# Mutating a minibinder against a Streptomyces sigma factor

The target is a sigma-70 family RNA polymerase sigma factor from Streptomyces, possibly just one domain of it.

Target sequence: MTADPIAPLSEAAKRVAERLVFGDTDGAIAAHLYLSVHGVRSQLQAARRHVGCPPGASRAVLVHSLLIARHVDPPVCRRPAPHLDENEQRLLLALTRHSRNATIGAAIGVSPRDVRAEIDSLLAKTCADNTAHLLGLAHVWELLEDTASASAPSAAGPA

Starting binder sequence: MSAEEIEEALERMKRARDKGNPAAFAAAFEIALSLARNVARELGSRELSELLEEIESYQEPGRLDDDDERDQVEHTIEEFVEEANQ

All structures and outcomes here are computed, and no statement about binding has been tested by experiment.

## 1. What does exchanging one positive side chain for another do?

R70K, in binder helix 4, is predicted to bind far better than the starting design and becomes the parent sequence. Neither arginine nor lysine makes a lasting target contact here, so the effect is presumably indirect.

Nearby, binder Asp67 settles against target Asp26, while binder Asp68 meets target Ser58 and hydrogen-bonds to the Arg59 backbone. Some contacts disappear, including binder Asp18 with target Val37 and binder Glu54 with the target Asn101 backbone. Helix 4 may sit differently, but these exchanges do not readily explain so large a gain.

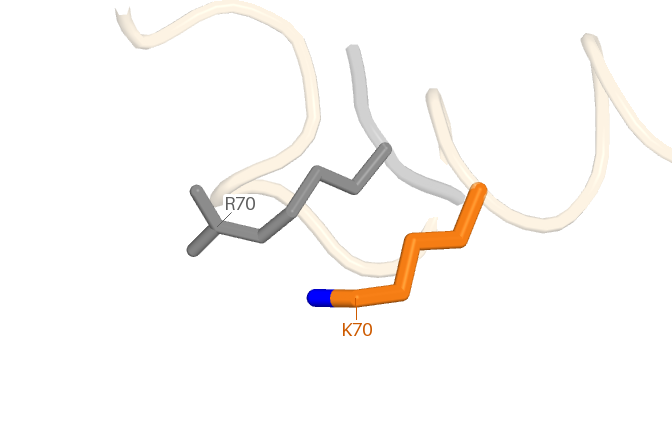
R70K is shown with the old side chain in gray and the new one in orange; target residues, blue in these close-ups, are too distant to appear here. Throughout, dashed lines are the polar contacts of just the one model drawn; the description keeps to bonds found in a majority of the models.

## 2. How does leucine fare at position 18?

With D18L, in binder helix 1, computed binding goes down sharply, so the parent sequence stays. Binder Asp18 rests against target His38 and forms a salt bridge with Arg41. Leucine is similar in shape but cannot make that bridge. The variant yields no reliable placement on the target, however, so the cause of the drop remains uncertain.

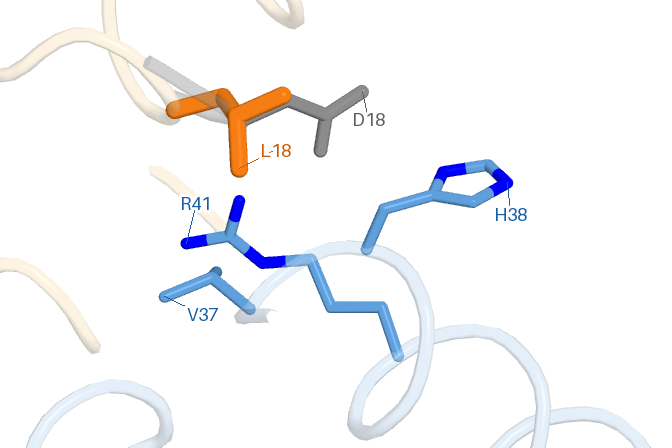
D18L is shown with target Val37, His38 and Arg41.

## 3. What follows from adding one side chain and shortening another?

G20Q with E69D is favored by the calculation, and both mutations enter the parent sequence. In the parent, neither binder residue has a persistent target contact. Now Gln20, in a loop, lies against target Val37, and Asp69, in helix 4, forms a salt bridge with target Arg116.

Glutamine offers methylene groups that can cover a small hydrophobic side chain, and aspartate complements arginine's charge. Either could account for the gain.

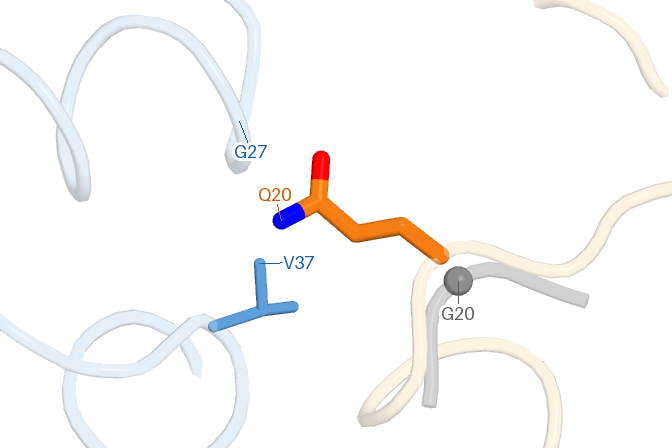
G20Q is shown with target Gly27 and Val37.

## 4. What happens with glutamate at positions 14 and 67?

K14E with D67E is predicted to diminish binding, and the pair is dropped. In binder helix 1, Lys14 hydrogen-bonds through the backbone to target Arg41, whereas Glu14 only grazes that arginine despite its complementary charge.

In helix 4, Glu67 does what Asp67 does: it touches target Thr25 and Asp26 and hydrogen-bonds to the Asp26 backbone, while staying close to that residue's negative charge. The lost bond at position 14 is the more visible cost, though the mutations are not separated.

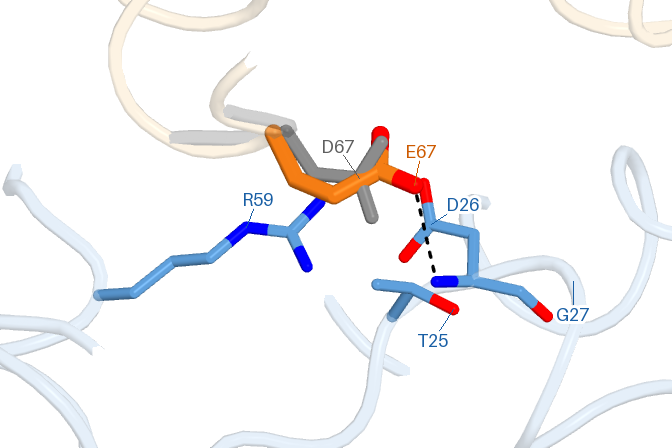
D67E is shown with target Thr25, Asp26, Gly27 and Arg59.

## 5. What if two aspartates become neutral?

The variant carrying D18N and D68A is inferior by the score, leaving the parent sequence unchanged. Binder Asn18 still touches target His38, but its salt bridge with Arg41 becomes a hydrogen bond. In helix 4, Ala68 keeps contact with target Arg59 while giving up Ser58 and the hydrogen bond to the Arg59 backbone.

Binder Gln72 also loses its bond to the target Gly56 backbone. New contacts, including a salt bridge from binder Arg63 to target Asp120, apparently fail to compensate.

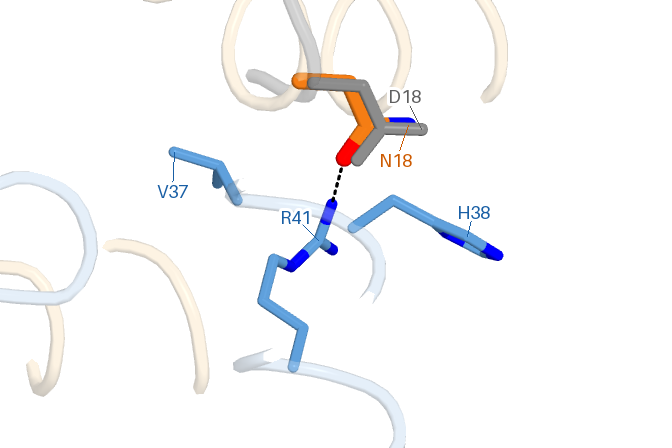
D18N is shown with target Val37, His38 and Arg41.

## 6. How do aromatic rings fare at positions 18 and 53?

D18H with E53W is predicted to bind much worse, and neither is kept. Binder His18 stays against target His38 but makes no salt bridge with Arg41. Position 53, in helix 3, has no regular target contact as either glutamate or tryptophan, so the large ring adds nothing visible. One lost bridge may not explain a drop this large, and either mutation could be responsible.

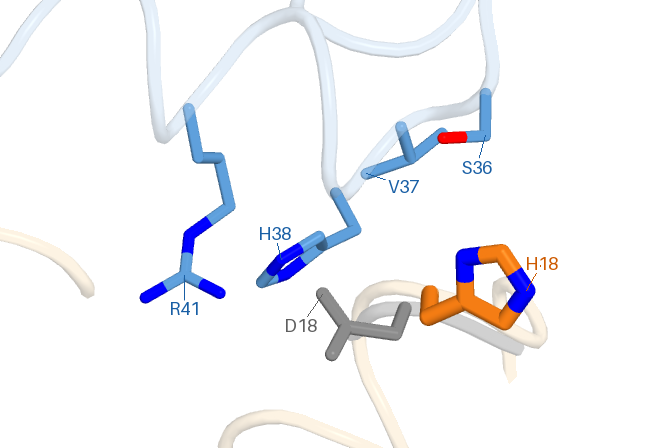
D18H is shown with target Ser36, Val37, His38 and Arg41.

## 7. What comes of two chemically conservative mutations?

E54Q with D71E is strongly disfavored by the calculation, so the parent sequence stands. In the parent, Glu54 in helix 3 forms a salt bridge with target Arg100. Asp71 in helix 4 bridges target Arg48 and Arg59, despite lying near the negative Asp26.

Glutamine removes the first charge, and glutamate moves the second outward by a methylene group. Either could upset the pairing with arginine, but the variant cannot be docked with confidence, so this is only an inference.

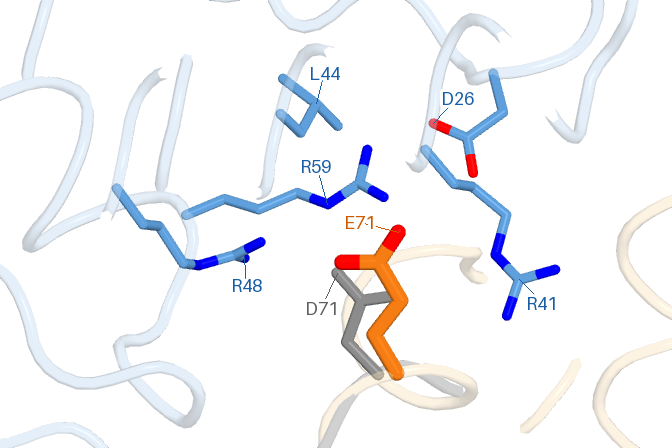
D71E, laid onto the parent's pose, is shown with target Asp26, Arg41, Leu44, Arg48 and Arg59.

## 8. What does tryptophan do in place of two acids?

Computed binding falls steeply with D18W and E79W, and the variant is set aside. In the parent, binder Asp18 pairs with target Arg41, and Glu79 in helix 4 pairs with target Arg100. Tryptophan can stack against arginine, but it is bulky and uncharged. No trustworthy complex emerges to show whether size, lost charge or both are at fault.

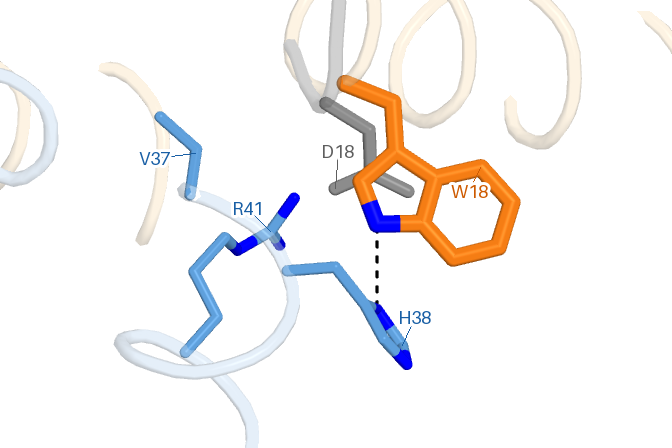
D18W is shown with target Val37, His38 and Arg41.

## 9. What if the end of helix 1 becomes more negative?

R17A with N21D is predicted to boost binding, making this variant the parent sequence. Binder Arg17 has a salt bridge with target Asp26, but it also sits near the positive Arg41 and Arg59. Ala17 merely brushes target Val37 and Arg41. Loop position 21 makes no sustained contact before or after.

Binder Asp18 gains a hydrogen bond to target His38, and binder Glu60 pairs with target Arg116, while the Glu54 and Asp69 salt bridges lapse. Relief of repulsion is a plausible reason for the gain, although the added charge of Asp21 may contribute.

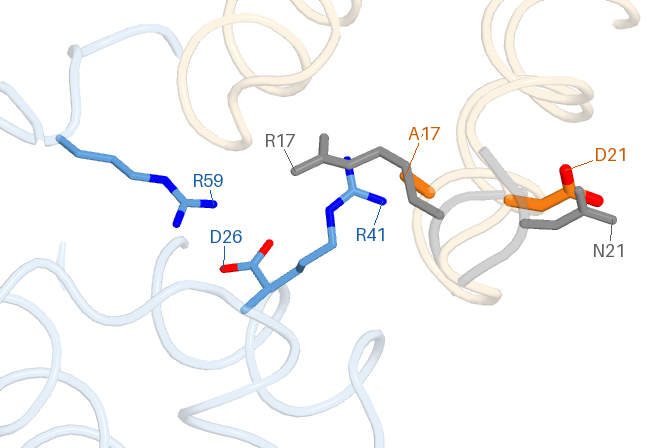
R17A and N21D are shown with target Asp26, Arg41 and Arg59.

## 10. How do uncharged residues perform at positions 14 and 71?

K14W with D71Q is far inferior by the score and is not carried forward. Binder Trp14 scarcely reaches target Arg41, and the backbone hydrogen bond made by Lys14 is gone. Binder Asp71, which bridges target Arg41, Arg48 and Arg59, gives way to a glutamine that touches and hydrogen-bonds to Arg59 alone.

The binder shifts, and its Asp18 loses the bonds to target His38 and Arg41, although Asp69 regains target Arg116. Removing an acid from the arginine cluster is a likely cost, but tryptophan may share the blame.

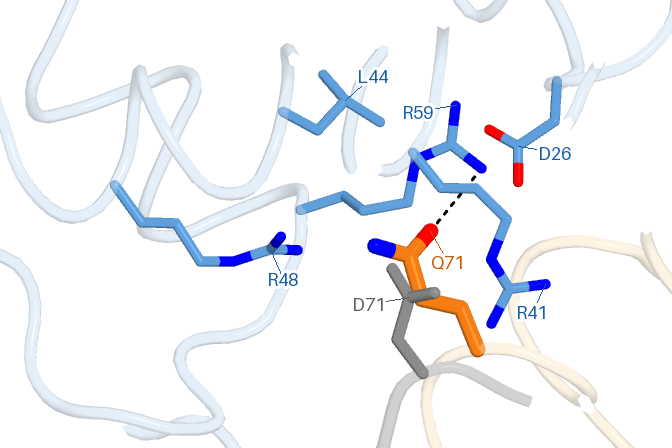
D71Q is shown with target Asp26, Arg41, Leu44, Arg48 and Arg59.

## 11. What happens when two glutamates give way to smaller residues?

Computed binding goes up with E53V and E60G, and both join the parent sequence. Binder Val53 lies against target Pro112, a hydrophobic contact that Glu53 does not make. In the binder's loop, Gly60 gives up the salt bridge from Glu60 to target Arg116.

Binder Glu54 now hydrogen-bonds to the backbone of target Asn101 and Ala102, while binder Lys14 loses its bond to target Arg41. Valine's fit or glycine's flexibility may help helix 3 settle against the target.

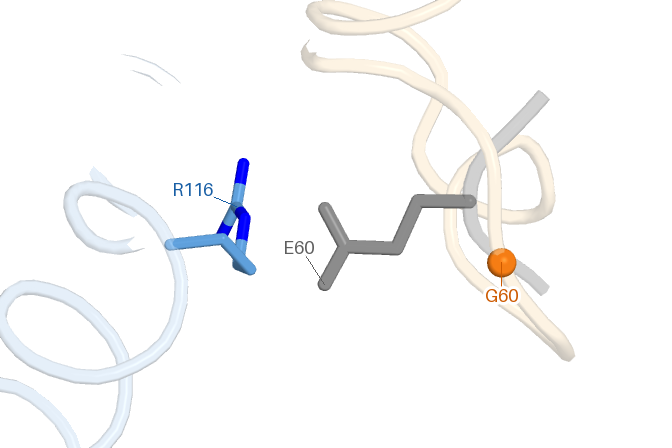
E60G is shown with target Arg116.

## 12. Does the length of the acid at position 18 matter?

D18E leaves predicted binding about level, so the parent sequence keeps its aspartate. Binder Glu18 still touches and hydrogen-bonds to target His38 but lacks the salt bridge with Arg41. That bridge therefore seems dispensable in this parent.

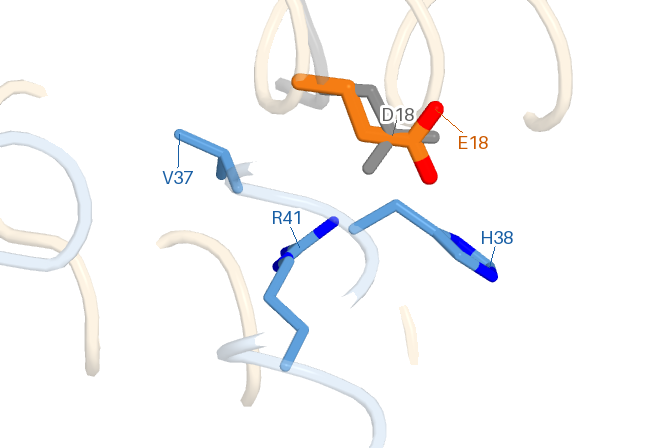
D18E is shown with target Val37, His38 and Arg41.

## 13. What about isoleucine at the same position?

D18I is neither favored nor disfavored by the calculation, and the parent sequence again stays. Binder Ile18 remains against target His38 but loses both the hydrogen bond to it and the salt bridge with Arg41.

The contacts do not explain why isoleucine is tolerated when leucine fares so badly in variant 2. The parents differ, so mutations adopted in between may have reduced the reliance on this position.

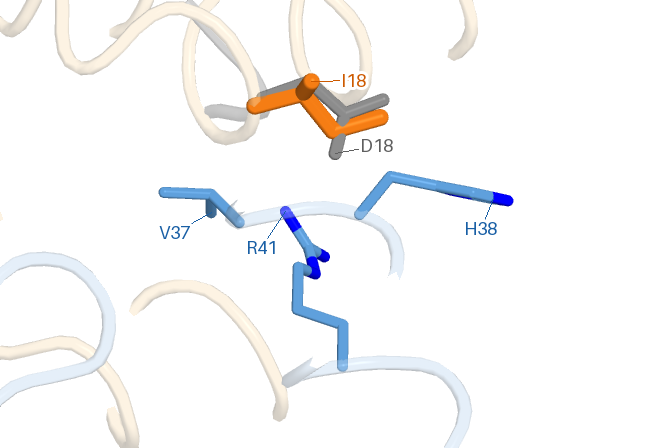
D18I is shown with target Val37, His38 and Arg41.

## 14. What is the effect of threonine at 58 and leucine at 74?

Y58T with E74L is predicted to bind worse and is discarded. Binder position 58, in helix 3, only skims target Asn101 as either residue. In helix 4, Glu74 forms a salt bridge with target Arg41, which Leu74 hardly contacts. Losing that charge pair is the simplest explanation, though an effect from removing the tyrosine ring cannot be excluded.

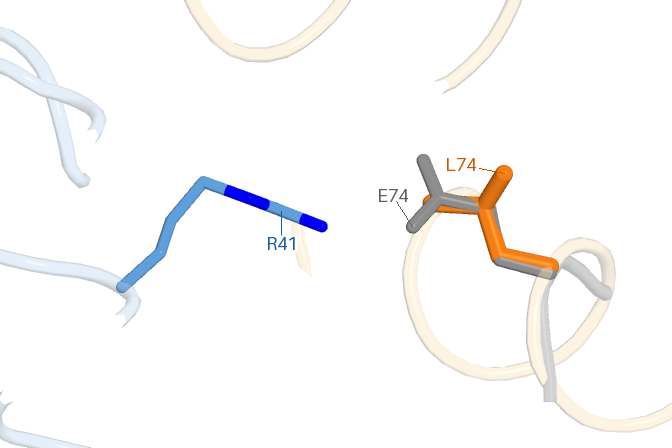
E74L is shown with target Arg41.

## 15. What if two side chains shrink but keep their character?

R63K with Q72N is predicted to diminish binding, so neither mutation is adopted. In the binder's loop, Lys63 touches target Arg116 as Arg63 does and adds a hydrogen bond to the target Arg113 backbone.

In helix 4, Gln72 rests against target Ser58 and hydrogen-bonds to the backbone of Gly56 and Ala57. The shorter Asn72 bonds to the target Ser99 backbone instead. Binder Asp71 loses target Arg48 and binder His75 loses target Pro55, although binder Asp66 gains a salt bridge with target Arg116. Glutamine's reach may help hold helix 4 in place, but the pair leaves this unproven.

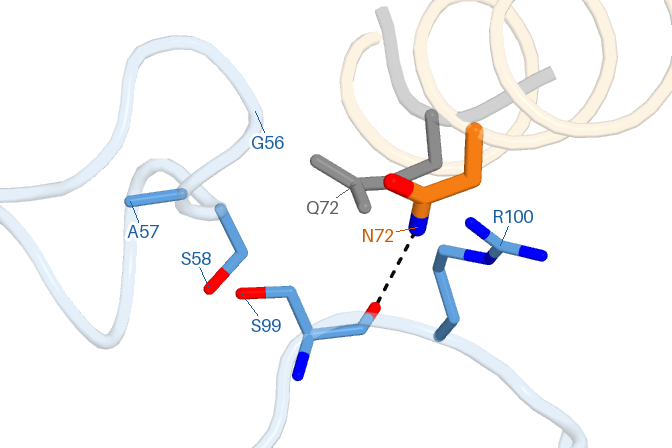
Q72N is shown with target Gly56, Ala57, Ser58, Ser99 and Arg100.

## What does this target want from a binder?

The best design is variant 11, which carries R17A, G20Q, N21D, E53V, E60G, E69D and R70K. It is predicted to bind far better than the start, with a confidently modelled interface.

Final binder sequence: MSAEEIEEALERMKRAADKQDPAAFAAAFEIALSLARNVARELGSRELSELLVEIESYQGPGRLDDDDDKDQVEHTIEEFVEEANQ

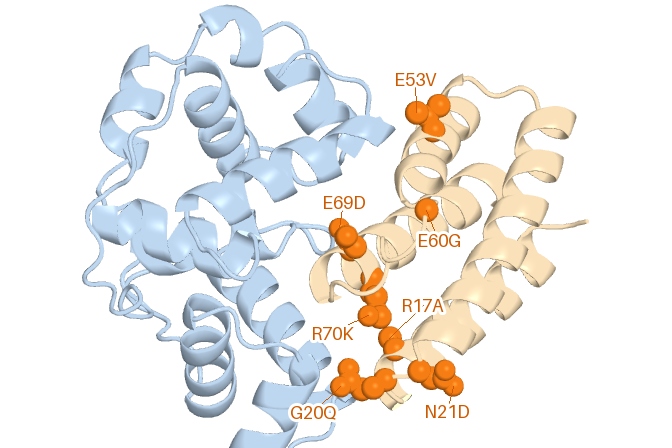
The final complex is shown with the target in pale blue, the binder in pale orange and side chains that differ from the start as orange spheres.

The predictions favor an acidic helix 4 facing the target's arginines. Binder Asp71 engages target Arg41, Arg48 and Arg59, while Glu74 pairs with Arg41, Glu79 with Arg100 and Asp69 with Arg116. They also favor polar side chains that reach exposed target backbone: binder Asp67 to Asp26, Asp68 to Arg59, Gln72 to Gly56 and Ala57, and Glu54 to Asn101 and Ala102.

Modest nonpolar contacts complete the modelled interface, with binder Val53 on target Pro112 and Gln20 on target Val37. Beside target His38, binder position 18 accepts aspartate, glutamate or isoleucine in the final background. Lysine is favored over arginine at binder position 70, despite making no lasting contact.

The calculations argue against a positive residue at binder position 17, neutralizing or lengthening Asp71, neutralizing Glu74, shortening Gln72 and adding tryptophan at the positions tried. Each of these cautions comes from paired mutations, so none is established for a single residue.